User: How does this starting minibinder sit on its target, leucine-rich repeat-containing protein 45-like isoform X1 from Euteleostomi?

Target: MEDFRRTYLRLCKESGVEPQESMVARLQGGGAQGSSLDLSGQSLSAETCSVLARAFQRDTVFTEVLLSDCMLSEEGAKVLLSGLSGNTTVKVLDLKGNNLRSTGAEVLGKLLALNKTLRR

Starting design: SLEDKINFAAEQIADVLASNQSDKDKDEFVVVFLRPFKKAFGLLLKVLKERPKDVKTYLRGLGVEDEKEIEKQLKRLKKAFEKVEKEDN

Predicted complex (target, then binder):
């Protein structure tokens, strides 16, 4: 199985997105282990959120996605949460500390109301 | 399951209510967040309204210990429930 760092870089290339160096370092440092993706405390650009959303729309191994304190912009949160709406593998999603506002609230509320896989 | 969704929703509401966002932003967040539950899960919205202890517990876990502040945030939540309930599609 291709490690997620390589997947991130490939999706960045496909999307015309400049990879975040801090993201690459986090993924090399064990941010993606087994079925857990832990990016908590990592600043995530809106472009990186879009790349992650594309990854979640494909079959991924992750059942746990931890994104607390990731400094999500409203656009980043919107695109990332929208990408999870059709995902059937993620069971745990942690978004604490991102100061989500009305745009994120709308998408998150809809995701929680309709998604059958998320547990927390 | 419904219990999982109740717990998730209570935690997200408490996270926002405990934050440094303005009163206006907190009010808007809660109303917008709750609105889809009316359309998809009328029962879920009713349970969240009737079980404020879940949100109170999460607020205390996030360091909100002043009972007057807790009651202020729960009153904000109650007003948001009433606003969402009176909206018709």
């Amino acid at each position: 199985m291709e490690d997620f760092r390589r997947t991130y870089l490939r999706l960045c290339k496909e999307s015309g997105v400049e990879p975040q160096e801090s993201m690459v370092a986090r993924l090399q440092g064990g941010g993606a282990q087994g079925s857990s993706l832990d990016l908590s405390g990592q600043s995530l650009s809106a472009e990186t959120c879009s790349v992650l959303a594309r990854a979640f729309q494909r079959d991924t191994v992750f059942t746990e996605v931890l994104l607390s304190d990731c400094m999500l912009s409203e656009e980043g949160a919107k695109v990332l949460l929208s990408g999870l709406s059709g995902n059937t593998t993620v069971k745990v999603l942690d978004l604490k500390g991102n100061n989500l506002r009305s745009t994120g609230a709308e998408v998150l509320g809809k995701l929680l109301a309709l998604n059958k896989t998320l547990r927390r | 399951s419904l219990e999982d969704k109740i717990n998730f929703a209570a935690e997200q509401i408490a996270d926002v209510l405990a934050s440094n966002q303005s009163d206006k932003d907190k009010d808007e967040f809660v109303v917008v967040f709750l609105r889809p539950f009316k359309k998809a899960f009328g029962l879920l919205l009713k349970v969240l309204k009737e079980r404020p202890k879940d949100v109170k517990t999460y607020l205390r876990g996030l360091g909100v210990e002043d009972e007057k502040e807790i009651e202020k945030q729960l009153k904000r939540l109650k007003k948001a429930f009433e606003k969402v309930e009176k909206e018709d599609n």

Advisor: All structures and outcomes here are computed predictions, untested by experiment. The binder's first two helices lie against a target helix and its neighbouring loops. Binder Phe8, Phe29, Phe33 and Phe37 cover a hydrophobic stretch that includes target Leu100, Leu108 and Leu112. Around it, binder Asp4, Glu11 and Asp25 form salt bridges with the target's basic side chains.

User: In helix 2, binder Phe37 rests on target Leu112 and Ala113. How well does the F37I mutant bind?

Advisor: Probably better than the start, so it becomes the running best. Ile37 lies against target Gly109, and binder Leu44 reaches target Leu112, although binder Glu11 loses its salt bridge to target Arg120. The smaller side chain may let the helices settle together.

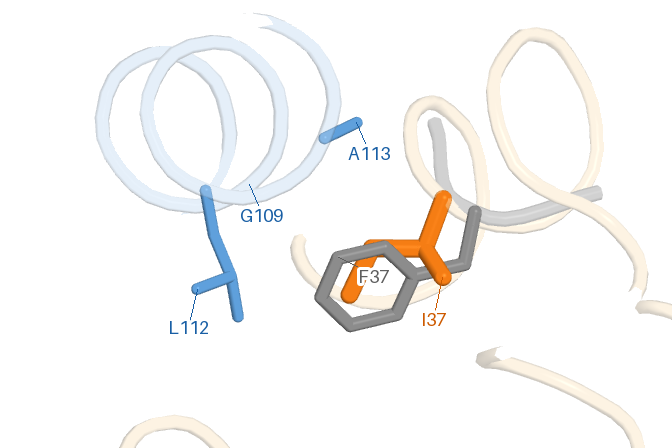
F37I beside target Gly109, Leu112 and Ala113, with the old side chain gray, the new one orange and target residues blue. Only one of the repeated predictions is pictured each time, with dashes for its possible hydrogen bonds; some don't hold up in repeat predictions, and the text doesn't count them.

User: Binder Phe33, also in helix 2, covers target Ala105, Leu108, Gly109 and Leu112. Is F33I bad news for binding?

Advisor: Yes, predicted binding suffers badly against the running best, and no reliable pose emerges. Glycine and alanine leave a shallow hollow on the target helix, which a flat ring probably fills better than a branched chain.

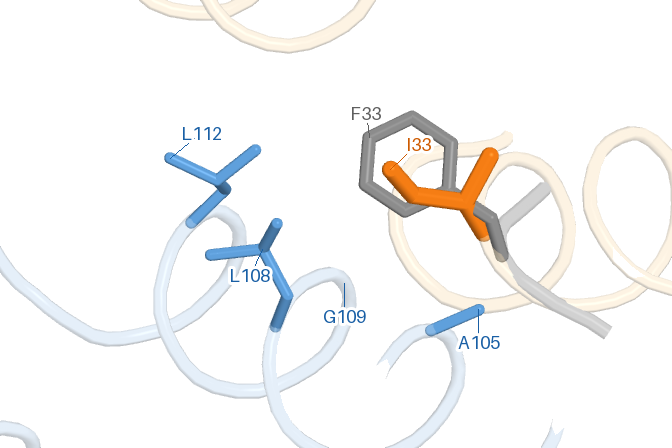
F33I with target Ala105, Leu108, Gly109 and Leu112.

User: In which direction does F33V, replacing the same ring, push binding?

Advisor: Sharply downward in the prediction, again without a trustworthy pose. Valine is smaller still, suggesting that hydrophobicity without reach is insufficient here.

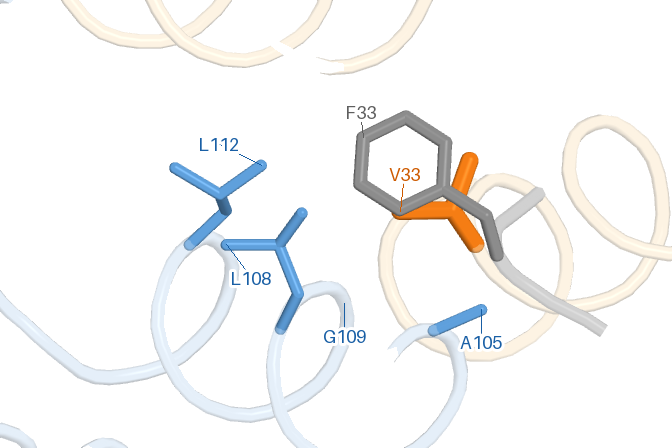
F33V with target Ala105, Leu108, Gly109 and Leu112.

User: Binder Ser19, in a loop, grazes target Asn99, while Glu28 and Ile37 touch target Ser102 and Gly109 respectively. How does S19N+E28P+I37M affect the thermodynamic favourability of binding?

Advisor: It is predicted to fall steeply, leaving the binder's placement uncertain. Proline could disrupt helix 2, but the three effects cannot be separated.

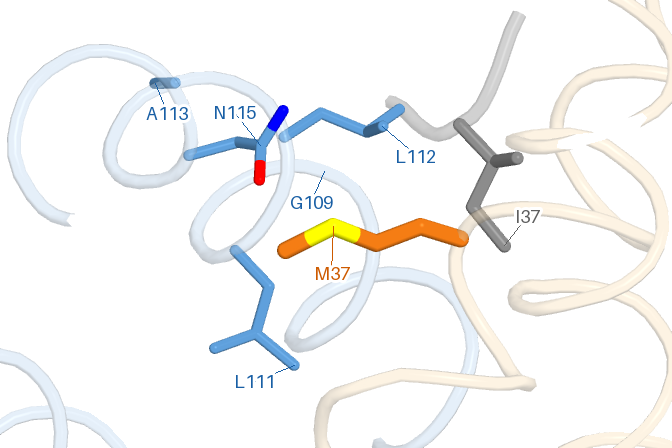
I37M near target Gly109, Leu112 and Ala113.

User: In helix 1, binder Lys5 lies on target Leu112 and hydrogen-bonds to the backbone of Leu112 and Asn115. How well does K5Y bind?

Advisor: Probably far less well than the running best, with no dependable pose. Lysine's flexible chain and charged tip suit exposed carbonyls at a helix end, an arrangement that tyrosine probably cannot reproduce.

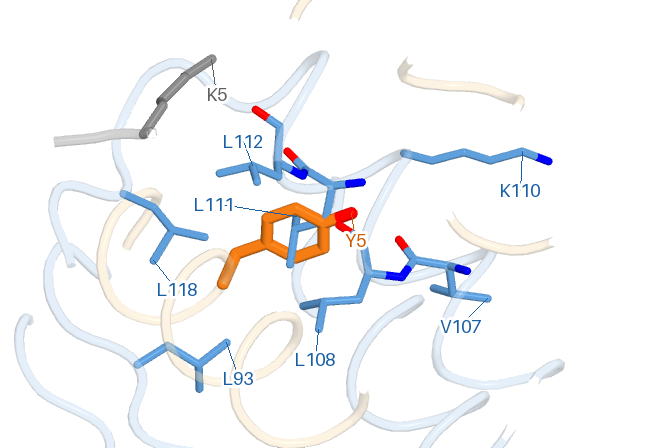
K5Y laid onto the earlier design's pose, near target Leu108, Leu111 and Leu112.

User: Binder Asp15 touches target Lys96 and hydrogen-bonds to the Gly97 backbone, while binder Ala40 meets target Leu114. Does D15N+A40S hurt binding?

Advisor: No, predicted binding improves, and both replacements join the running best. Asn15 stays against Lys96 without that hydrogen bond, and Ser40 only brushes target Ala113 and Leu114. These contacts do not explain the gain, and neither replacement can take sole credit.

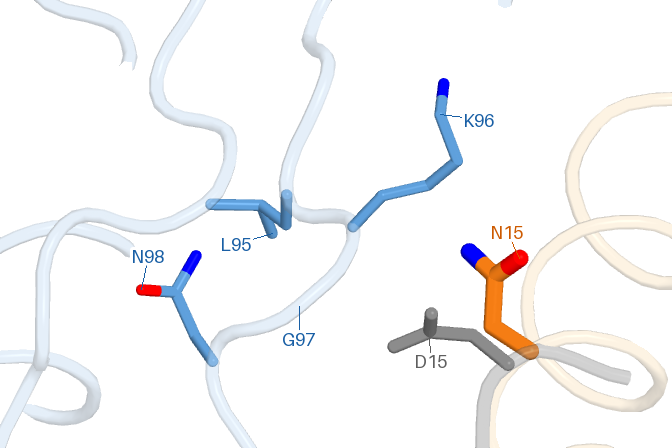
D15N beside target Leu95, Lys96, Gly97 and Asn98.

User: Binder Gln21, in a loop, hydrogen-bonds to the backbone of target Leu100. Which way does Q21M move binding?

Advisor: Nowhere much, by prediction, so the running best keeps glutamine. Met21 skims target Asn99, Leu100 and Arg101, while binder Asp25 gains packing against Arg101. The hydrogen bond may be dispensable, or its loss offset.

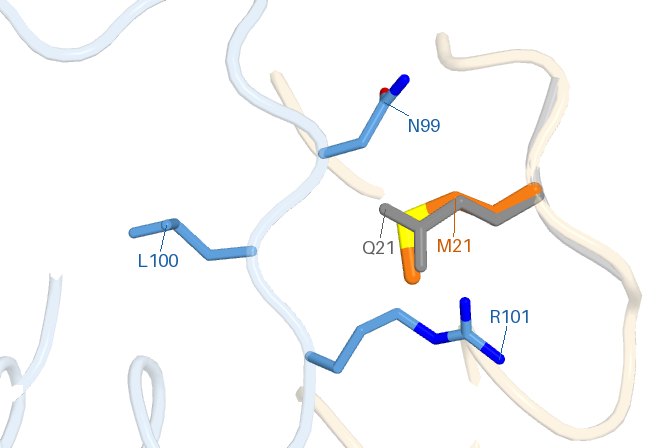
Q21M beside target Asn99, Leu100 and Arg101.

User: Binder Pro36, within helix 2, sits against target Gly109 and Lys110. What does P36Y do to the favourability of binding?

Advisor: Predicted favourability rises greatly, making this the running best. Tyr36 hydrogen-bonds to target Glu106 and lies against Glu106 and Lys110. Binder Asp25, Phe29 and Phe33 also gain packing on target Arg101, Leu108 and Ala105 respectively. Removing proline may regularise the helix, while the longer side chain reaches more surface.

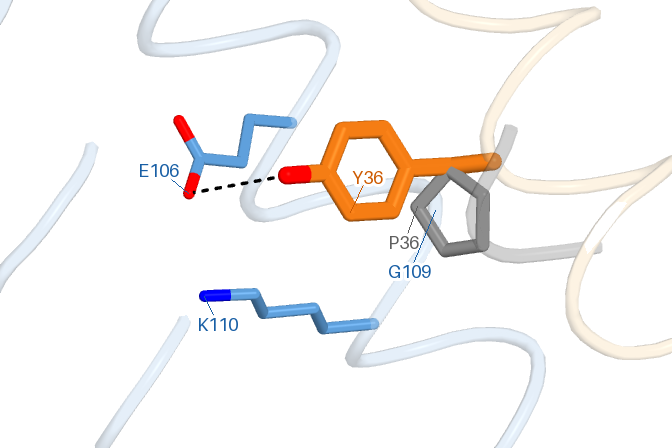
P36Y with target Glu106, Gly109 and Lys110.

User: Binder Asp4 touches target Arg119, Phe33 covers the hollow around target Gly109, and Tyr36 bonds to target Glu106. How well does D4Q+F33L+Y36D bind?

Advisor: Probably much less well, and no convincing pose forms. Losing the Phe33 ring fits the earlier single replacements, though removing a charge near Arg119 or adding an acid near Glu106 could contribute.

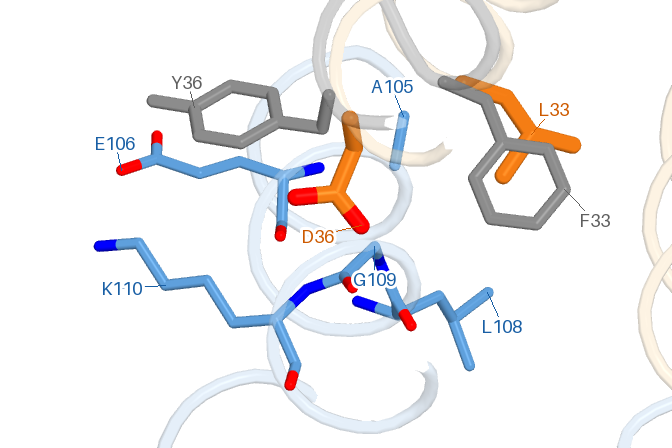
Y36D and F33L laid onto the earlier design's pose, near target Glu106, Leu108, Gly109 and Lys110.

User: Along helix 1, binder Asn7 grazes target Arg119 and Arg120, Ala9 brushes target Leu112, and Asn15 meets target Lys96. Is N7L+A9L+N15H bad for binding?

Advisor: Yes, predicted binding drops heavily, and the pose is unresolved. Larger side chains might crowd this helix, but which replacement matters is unclear.

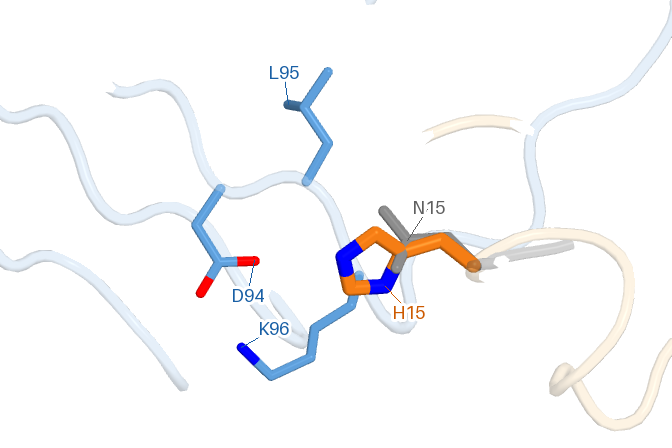
N15H laid onto the earlier design's pose, near target Asp94, Leu95 and Lys96.

User: Binder Leu43, in helix 3, has no lasting contact with the target. Where does L43K push binding?

Advisor: It is expected to stay about level, and the replacement is not kept. Lys43 makes no lasting contact either, which probably explains the tolerance.

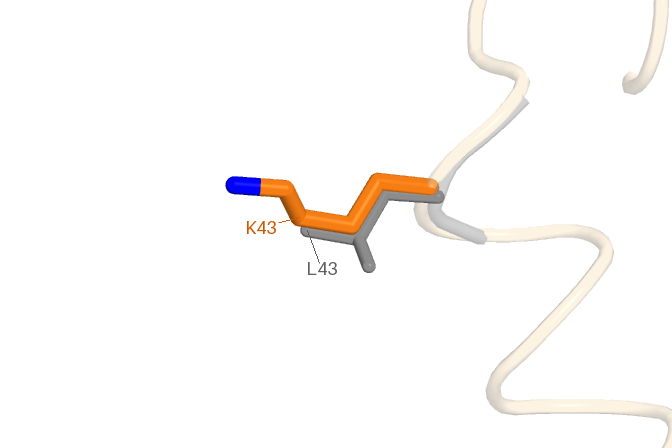
L43K, with no target residue close enough to be drawn.

User: Binder Glu28 lies against target Ser102 and hydrogen-bonds to it. How does E28F affect the favourability of binding?

Advisor: The computed favourability goes far down. Phe28 finds no stable contact, and binder Asp25 loses its packing on target Arg101. The start of the target helix probably suits a hydrogen-bond acceptor, which phenylalanine lacks.

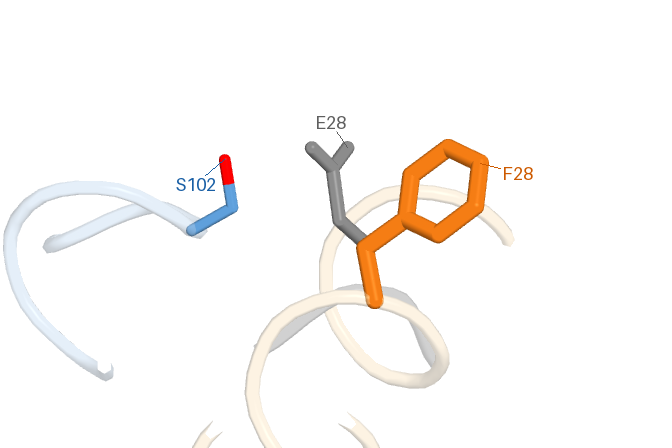
E28F beside target Ser102.

User: Binder Gln12, in helix 1, rests on target Leu108. How well does Q12L bind?

Advisor: Probably far worse than the running best, with no reliable placement. The contacts offer little explanation, since leucine would seem a natural partner for Leu108. Glutamine's slimmer shape or polar tip may matter.

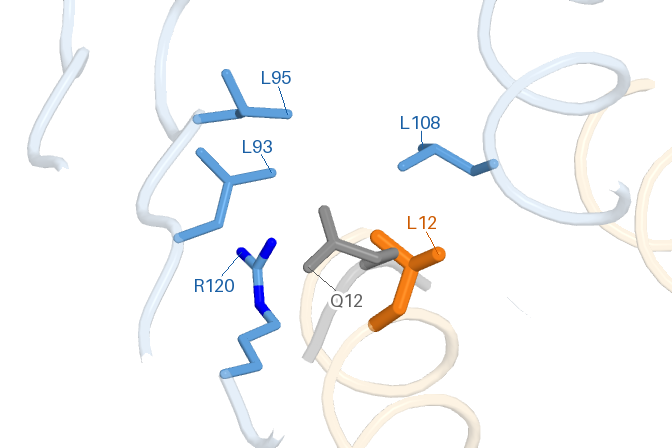
Q12L near target Leu93, Leu95, Leu108 and Arg120.

User: Binder Asn15 touches target Lys96, and Ile37 now sits on target Leu112. Does N15Y+I37M harm binding?

Advisor: Yes, the predicted loss is large. Tyr15 hydrogen-bonds to target Asp94 and lies against Leu95 and Lys96, but Met37 only grazes Leu112. Looser hydrophobic packing might outweigh the new bond, although neither replacement is tested alone.

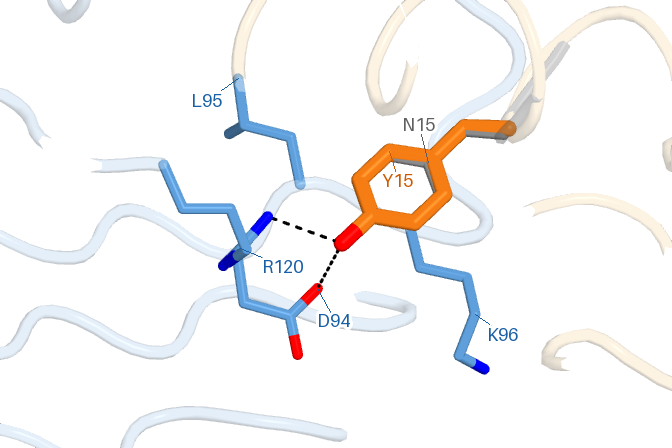
N15Y near target Asp94, Leu95, Lys96 and Arg120.

User: Binder Asn7 brushes target Arg119 and Arg120; Phe29 covers target Leu100, Arg101, Ala105 and Leu108; and Tyr36 bonds to target Glu106. In which direction does N7Q+F29Y+Y36L send binding?

Advisor: Far downward, as modelled. Gln7 only skims Arg119, Tyr29 loses Leu108, and Leu36 lies on target Glu106, Gly109 and Lys110 without the hydrogen bond. Binder Gln12 and Asp25 also lose their packing on Leu108 and Arg101 respectively. An added hydroxyl may fit poorly at position 29, but its effect is not isolated.

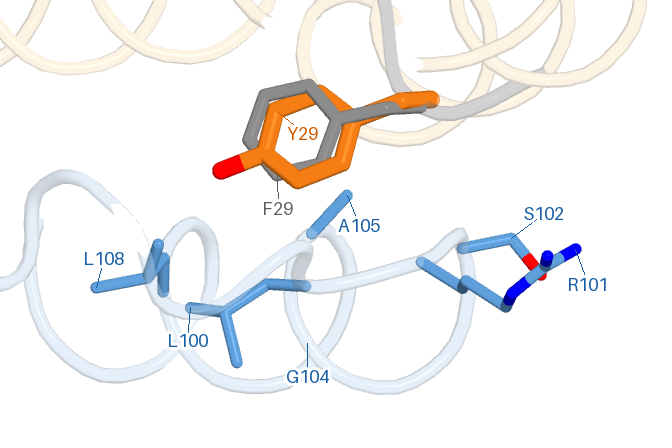
F29Y among target Leu100, Arg101, Ala105 and Leu108.

User: In the running best, binder Glu11 has a salt bridge to target Arg120 and sits near the like-charged target Asp94. Binder Tyr36 bonds to target Glu106, and Lys46, in helix 3, has no steady contact. What happens to the favourability of binding with E11I+Y36E+K46Y?

Advisor: It is predicted to rise, and all three replacements are carried forward. Ile11 lies against Arg120, giving up both the salt bridge and the repulsion from Asp94. Glu36 touches target Glu106, Gly109 and Lys110, despite sharing Glu106's charge, and Tyr46 makes no steady contact. Binder Glu28 gains a hydrogen bond to the backbone of target Ser102. Relieving the repulsion at position 11 may help, but the credit belongs to the combination.

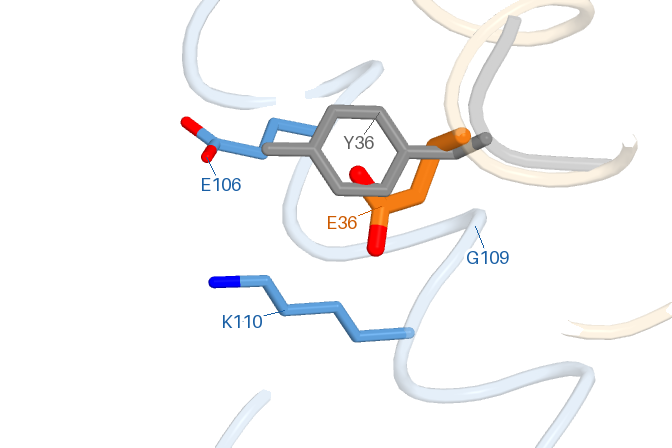
Y36E with target Glu106, Gly109 and Lys110.

User: Which design is best overall?

Advisor: That last mutant, which carries E11I+D15N+P36E+F37I+A40S+K46Y relative to the start. It is predicted to bind far better than the starting design, with a confidently modelled interface.

Final design: SLEDKINFAAIQIANVLASNQSDKDKDEFVVVFLREIKKSFGLLLYVLKERPKDVKTYLRGLGVEDEKEIEKQLKRLKKAFEKVEKEDN

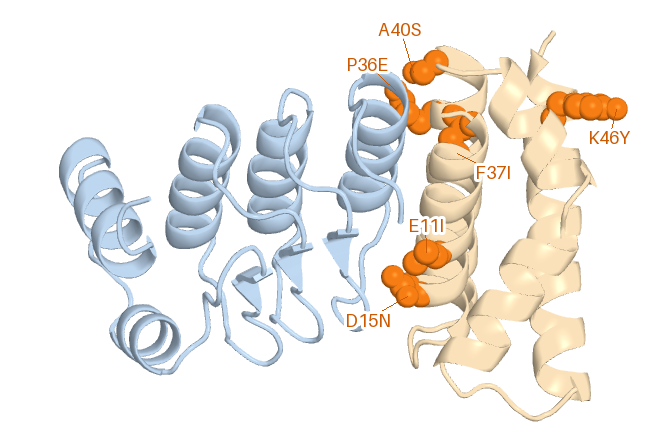
The whole final complex, with the target pale blue, the binder pale orange and side chains that differ from the start as orange spheres.

User: What does this target want from a binder?

Advisor: The predictions favor a hydrophobic centre, with binder Phe8, Phe29 and Phe33 over the surface around target Leu108. The ring at 33 has the clearest support, while Phe8 is never varied. Nearby, binder position 37 does better with isoleucine than phenylalanine.

At the edges, they favor binder Lys5 for the backbone of target Leu112 and Asn115, Gln12 against target Leu108, and Glu28 as a hydrogen-bond acceptor for target Ser102. Binder position 36 does far better with tyrosine than proline, and glutamate works there in combination. Asn15 and the uncharged Ile11 are likewise supported only alongside other replacements, while positions 21 and 43 tolerate the changes tried.

The predictions argue against smaller aliphatic side chains at binder position 33, and against trading the polar residues at 5, 12 and 28 for aromatic or greasy ones.